Researcher: The surface our binder covers is a stretch of strands and loops on a DUF5666 domain-containing protein from Haladaptatus.

The target is MTLVQTLGDVELGERIRMTVDGDSTIEGEATPVDYDPEERLRVEIDGEEDSRVRRDVRADRKNGDWTTPKVRRYTPNQGDWAVRGVVTDVRIEER

Our starting design, an 84-residue minibinder, is MRLSPAEQARYVRLLRAYFARHPERFERLLRRIFGNPTAEDDAHLRRLLTGRSSSPRTRRQYREAIFYYLDRLGILEEFLRDIA

This is the structural model for those sequences.
Amino acid sequence: MTLVQTLGDVELGERIRMTVDGDSTIEGEATPVDYDPEERLRVEIDGEEDSRVRRDVRADRKNGDWTTPKVRRYTPNQGDWAVRGVVTDVRIEER
Amino acid sequence: MRLSPAEQARYVRLLRAYFARHPERFERLLRRIFGNPTAEDDAHLRRLLTGRSSSPRTRRQYREAIFYYLDRLGILEEFLRDIA
């Protein structure tokens, strides 16, 4: 399965563990996935101690091809999502 | 409170009609779910309510997501009662 398909199949209550840029790990509980196999994938990862900081994973399908899934971070002082790295591996763990 | 898939589908149609009549209540829900909602959060919540996709799995996920958010906020039963 592709990285997009693996993330798109996440169910409520499962934990996501990801390798970013081949060397760092991000993990947390998935909130509801926004996955349309023809258009987009977005899944926010719960688990930040600062509730004002948010992380998600985003990919888009353009002309039949998926962009590589990217981790993004939102902070109130930036007011927007900023790319933090590329997802290189995904593991889904049941609760 | 547990809802069958058929009940979820019925209530989603009622929620859609409710927020069409009360757009300010949709805005309040958005802020309650996300805190500092972005435009992408707005679009996400609207997609959950419209429920349109060629993928049956995506349509199921959208239905489940709405009720997950309402249940997490502790307002599921109250909301369903109000829109009935």

How do they meet?

Modeller: Binder helix 3 and nearby residues face the target's arginines R42, R54, R58 and R72. Helix 4 lies across target L12, P32 and D34 and reaches the acidic D9 and E11. All structures and binding outcomes here are computed predictions, with nothing measured. Each step makes swaps in the baseline, the best binder so far.

Researcher: Does N36D help or hurt?

Modeller: Neither, by prediction, so the baseline stays. In a binder loop, N36 makes a backbone hydrogen bond to target R54, whereas aspartate only grazes R54, Y74 and P76. Binder F34 also leaves R54, while E40 gains a salt bridge to target R42, which may compensate.

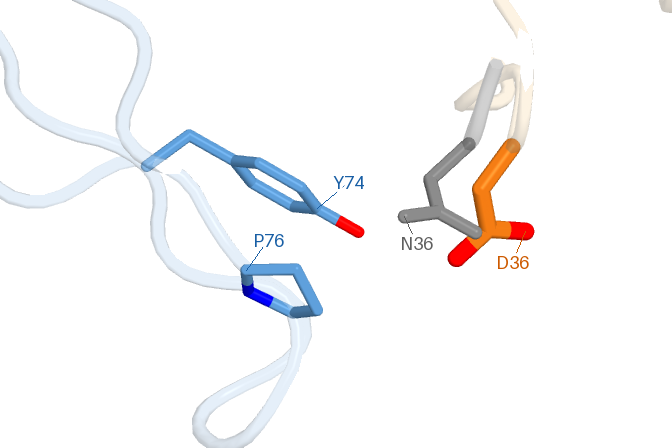
N36D near target Y74 and P76, with the old side chain gray, the new one orange and target residues blue. Only one of the repeated predictions is pictured each time, with dashes for its possible hydrogen bonds; only those that persist from model to model count as bonds in the text.

Researcher: Does E40R bind more tightly or more loosely?

Modeller: Far more loosely, the prediction says. Binder E40, on helix 3, forms salt bridges with target R58 and R72. With arginine there, no reliable pose emerges, plausibly because a positive charge now faces positive partners.

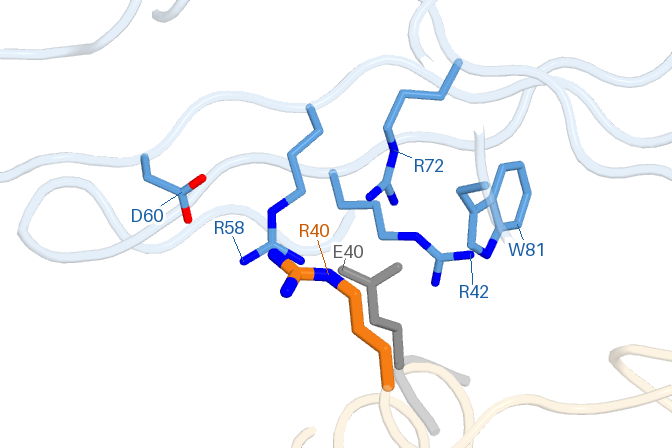
E40R overlaid on the baseline pose, with target R42, R58 and R72.

Researcher: What is the expected outcome of E40M/Y68L?

Modeller: Likely severely impaired, with no dependable placement. Methionine cannot keep E40's salt bridges, and leucine replaces the helix 4 ring that rests against target L12 and P32. This step cannot apportion the loss.

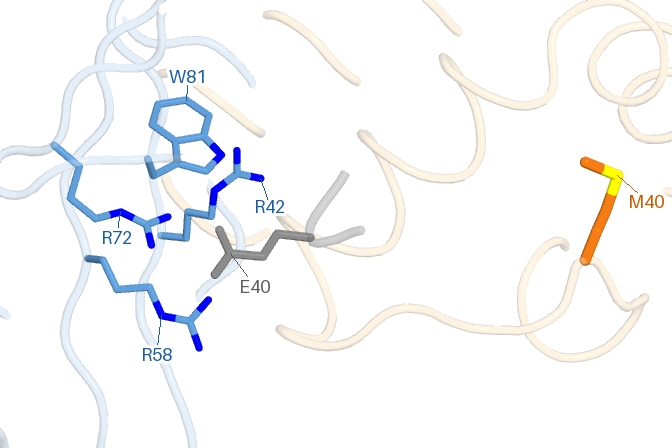
E40M overlaid on the baseline pose, with target R58, R72 and W81.

Researcher: What does E40L do to affinity?

Modeller: It lowers predicted affinity sharply, and the pose is again uncertain. Leucine removes the charge without reversing it, which suggests that the target's arginines need an acidic partner here.

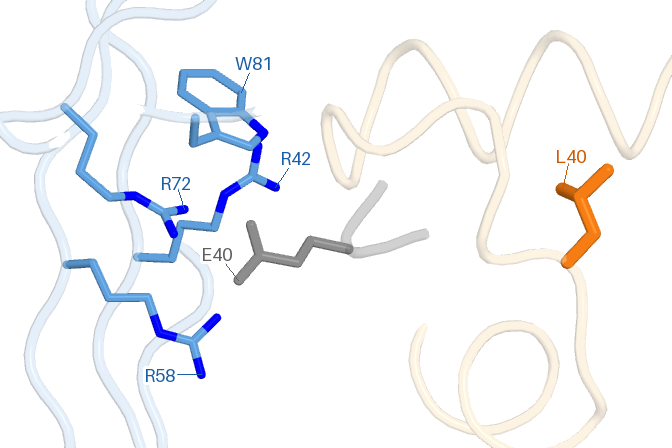
E40L overlaid on the baseline pose, with target R42, R58 and R72.

Researcher: Does H44K/Q61D help or hurt?

Modeller: It helps in the prediction and becomes the baseline. On helix 3, histidine hydrogen-bonds to target D34; lysine still lies against D34 but bonds to the backbone of target P32. On helix 4, Q61's bond to the target G8 backbone goes, and aspartate finds no lasting partner. Binder T58 gains packing on target D36 and Y62 a bond to target R40, while binder R57 packs less on D9. Neither swap can take the credit alone.

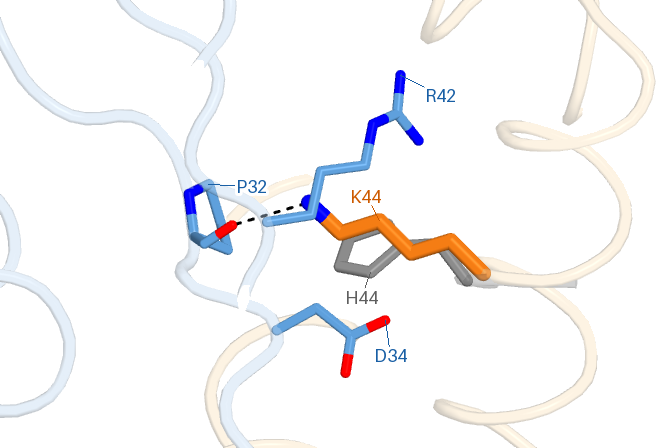
H44K beside target P32, D34 and R42.

Researcher: Is binding tighter or looser with R57L?

Modeller: It is predicted to be much looser, with no trustworthy pose. Binder R57, on helix 4, forms salt bridges with target D9 and E11. Leucine offers that acidic patch no charge, which probably explains the loss.

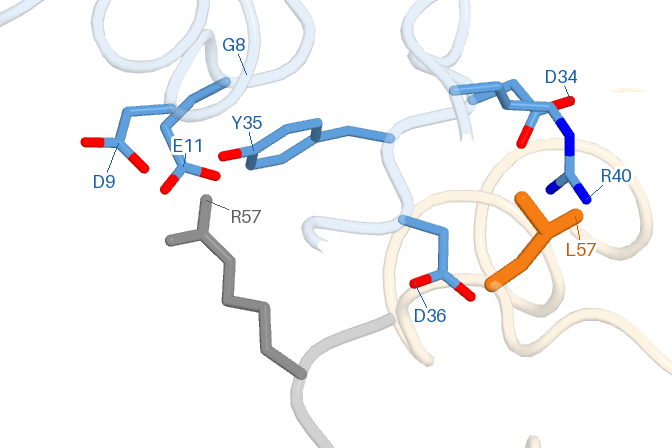
R57L overlaid on the baseline pose, with target G8, D9 and E11.

Researcher: What should we expect from F34Y?

Modeller: Binding is likely much impaired. Binder F34, on helix 2, packs against target R54, while tyrosine only brushes R54 and E44. There may be little tolerance for the added hydroxyl.

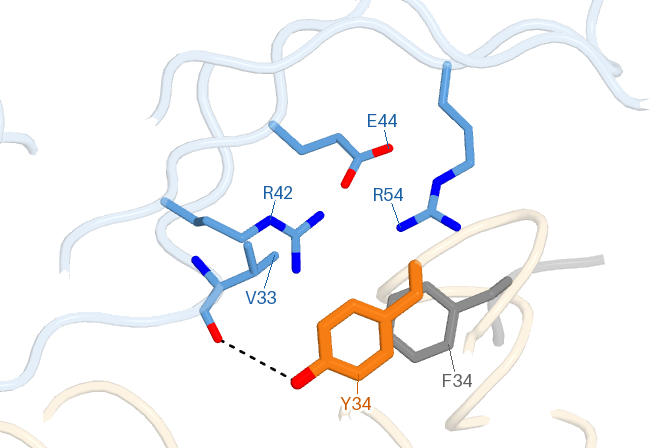
F34Y beside target R42, E44 and R54.

Researcher: How does F34L affect affinity?

Modeller: Computed affinity falls steeply, and the binder has no convincing placement. Leucine is hydrophobic but lacks the flat ring that lies against target R54, so shape may matter as well.

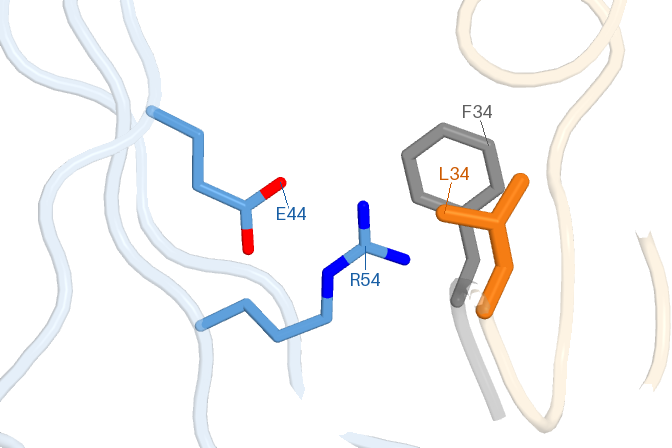
F34L near target E44 and R54.

Researcher: Does K44F help or hurt?

Modeller: It is predicted to help, and we carry it forward. Lysine's hydrogen bond to the target P32 backbone gives way to a ring packed against both P32 and D34. Aromatic rings sit well on proline, and that seems to outweigh the lost bond, even as binder E40 and E64 approach like charges at target D56 and E11.

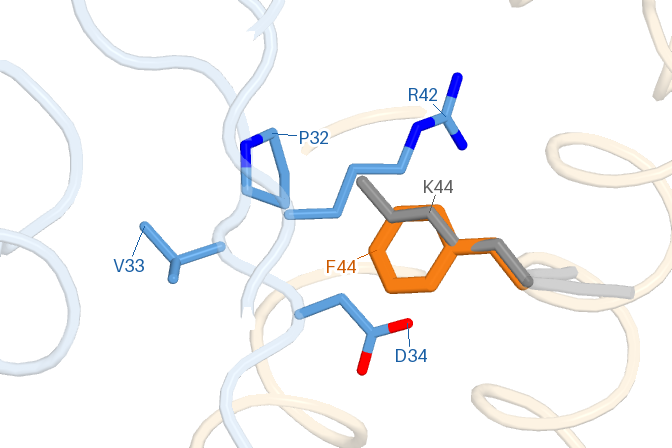
K44F beside target P32, V33 and D34.

Researcher: Does T58I/A65P tighten or loosen binding?

Modeller: It loosens modelled binding greatly. On helix 4, T58 bonds to the target Y35 backbone and packs on D36, while A65 sits against target P32. Neither replacement holds a contact, and the binder shifts, bringing its S55 and P56 onto Y35. Isoleucine lacks a hydroxyl and proline can disrupt a helix, so either could be responsible.

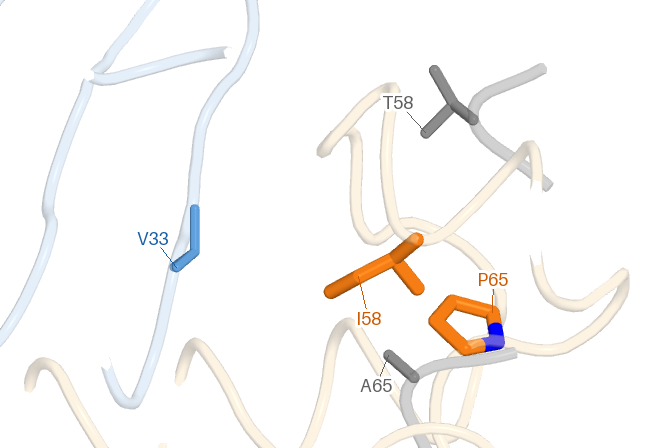
T58I/A65P near target V33, with the old binder overlaid on the new pose.

Researcher: What is the outlook for D41Q?

Modeller: Likely far weaker binding. Binder D41, on helix 3, forms salt bridges with target R42 and R54 despite the nearby acidic E44. Glutamine trades those for a hydrogen bond to E44, and binder T38 loses its bond to target W81. Pairing with the arginines appears to matter more than relieving the repulsion.

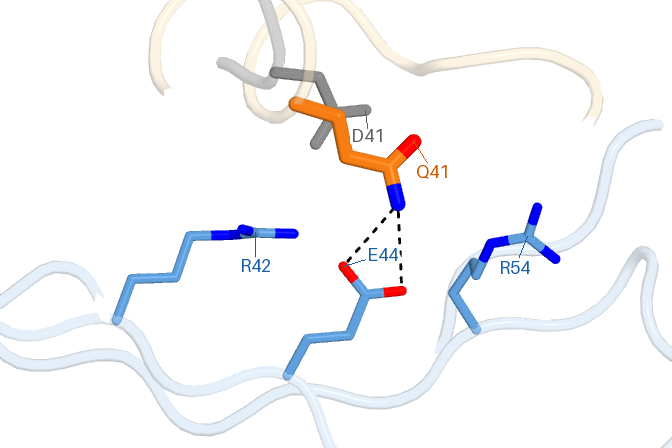
D41Q among target R42, E44 and R54.

Researcher: What does N36M do to affinity?

Modeller: It leaves predicted affinity about unchanged, so we keep asparagine. Methionine retains the backbone bond to target R54 and the packing on P76, giving up Y74. Together with the aspartate result, that suggests a tolerant position.

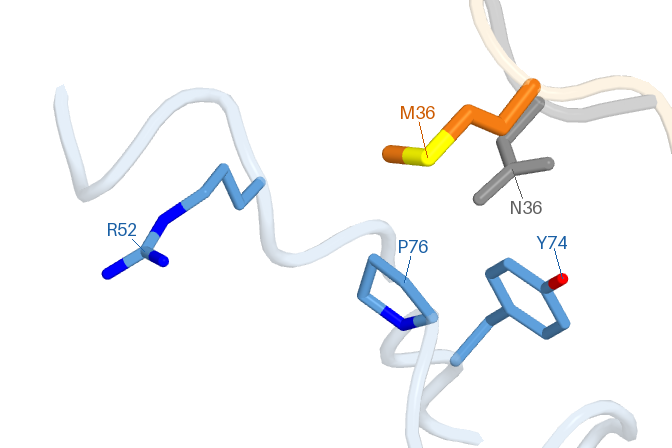
N36M near target R52, Y74 and P76.

Researcher: Does F34M/F44W help or hurt?

Modeller: It hurts, according to the prediction. Methionine moves from target R54 to P32, while tryptophan keeps the packing on P32 and D34. Binder Y69 gains contacts with target L12 and T31, but R57 loses its bonds to the target's D9 backbone and E11, and T38 its bond to W81. The two swaps' effects cannot be separated.

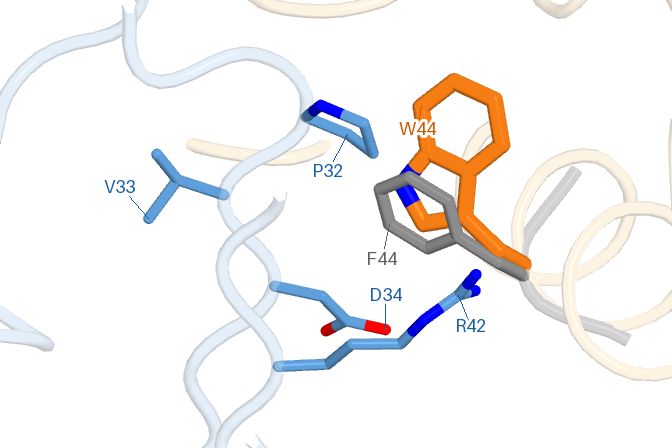
F44W beside target P32, V33 and D34.

Researcher: Is F34E a tighter or a looser binder?

Modeller: A far looser one in the prediction, with no settled pose. Glutamate could in principle pair with target R54, but it removes the ring and puts an acid near target E44. Phenylalanine's particular fit seems important, though the contacts don't fully explain why: N36D loses the same packing at no apparent cost.

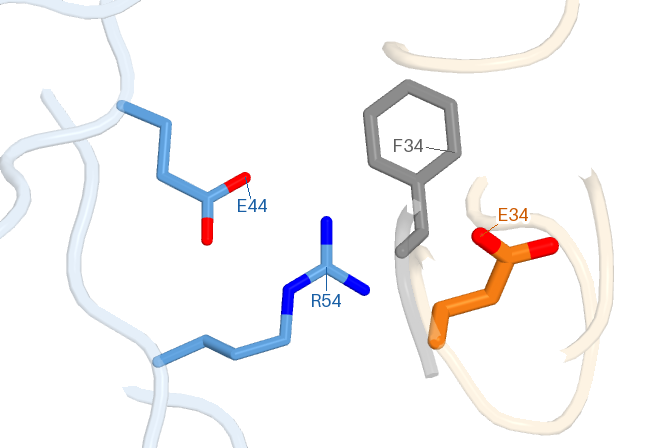
F34E overlaid on the baseline pose, with target E44 and R54.

Researcher: What is the expected result of S55M?

Modeller: Likely badly impaired. Binder S55, in the loop before helix 4, nestles against target P37. Methionine keeps no stable contact and the binder moves. F44 gains target V33, but binder S53 loses target D36, and R57 loses its bonds to the D9 backbone and E11. The longer side chain probably doesn't fit.

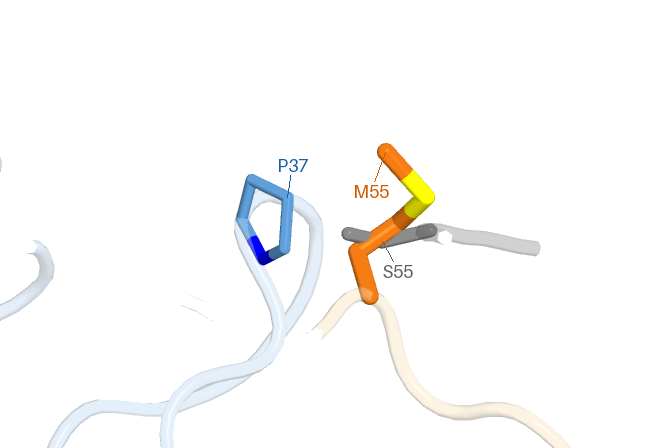
S55M near target P37.

Researcher: What does F44H/D61N do to affinity?

Modeller: It lowers expected affinity considerably. Histidine hydrogen-bonds to target D34 but gives up the packing on P32. D61 only skims target V33, and asparagine has no steady partner. Binder T38's bond to target W81 also goes. Losing the contact with P32 is a plausible cause, but neither swap is isolated.

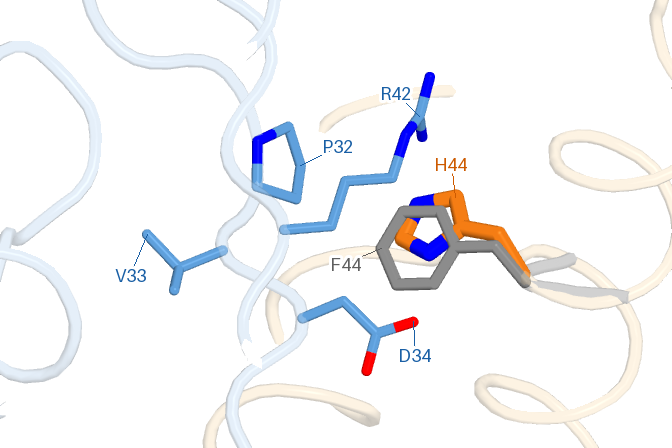
F44H beside target P32, D34 and R42.

Researcher: Which design comes out best overall?

Modeller: The one carrying H44F/Q61D relative to the start, reached through H44K/Q61D and then K44F. It is predicted to bind far better than the starting design, with a confidently modelled interface.

Its sequence is MRLSPAEQARYVRLLRAYFARHPERFERLLRRIFGNPTAEDDAFLRRLLTGRSSSPRTRRDYREAIFYYLDRLGILEEFLRDIA

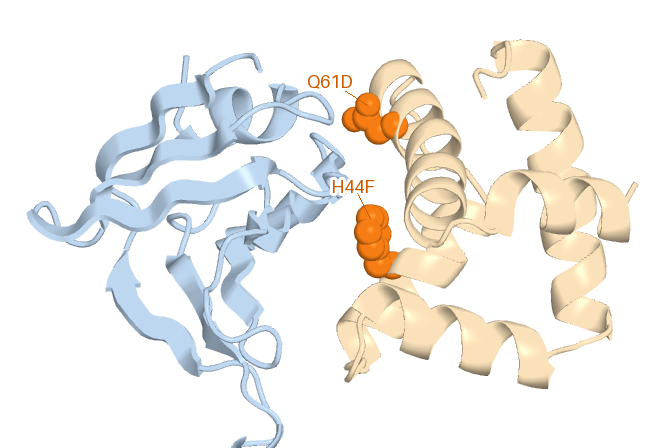
The final complex, with the target pale blue, the binder pale orange and the changed side chains as orange spheres.

Researcher: What does this target want from a binder?

Modeller: The predictions favor acids at binder positions 40 and 41 against the target's arginines, and arginine at 57 against its D9 and E11. They favor phenylalanine at 34 against target R54 and at 44 against target P32 and D34, with a small residue at 55 beside target P37.

Binder T58, A65 and Y68 look worth keeping, though they change only in paired swaps, and D61's own contribution is unresolved. Position 36 accepts varied chemistry. The predictions argue against removing the paired charges, adding bulk at 55, or replacing F34, even with a close relative.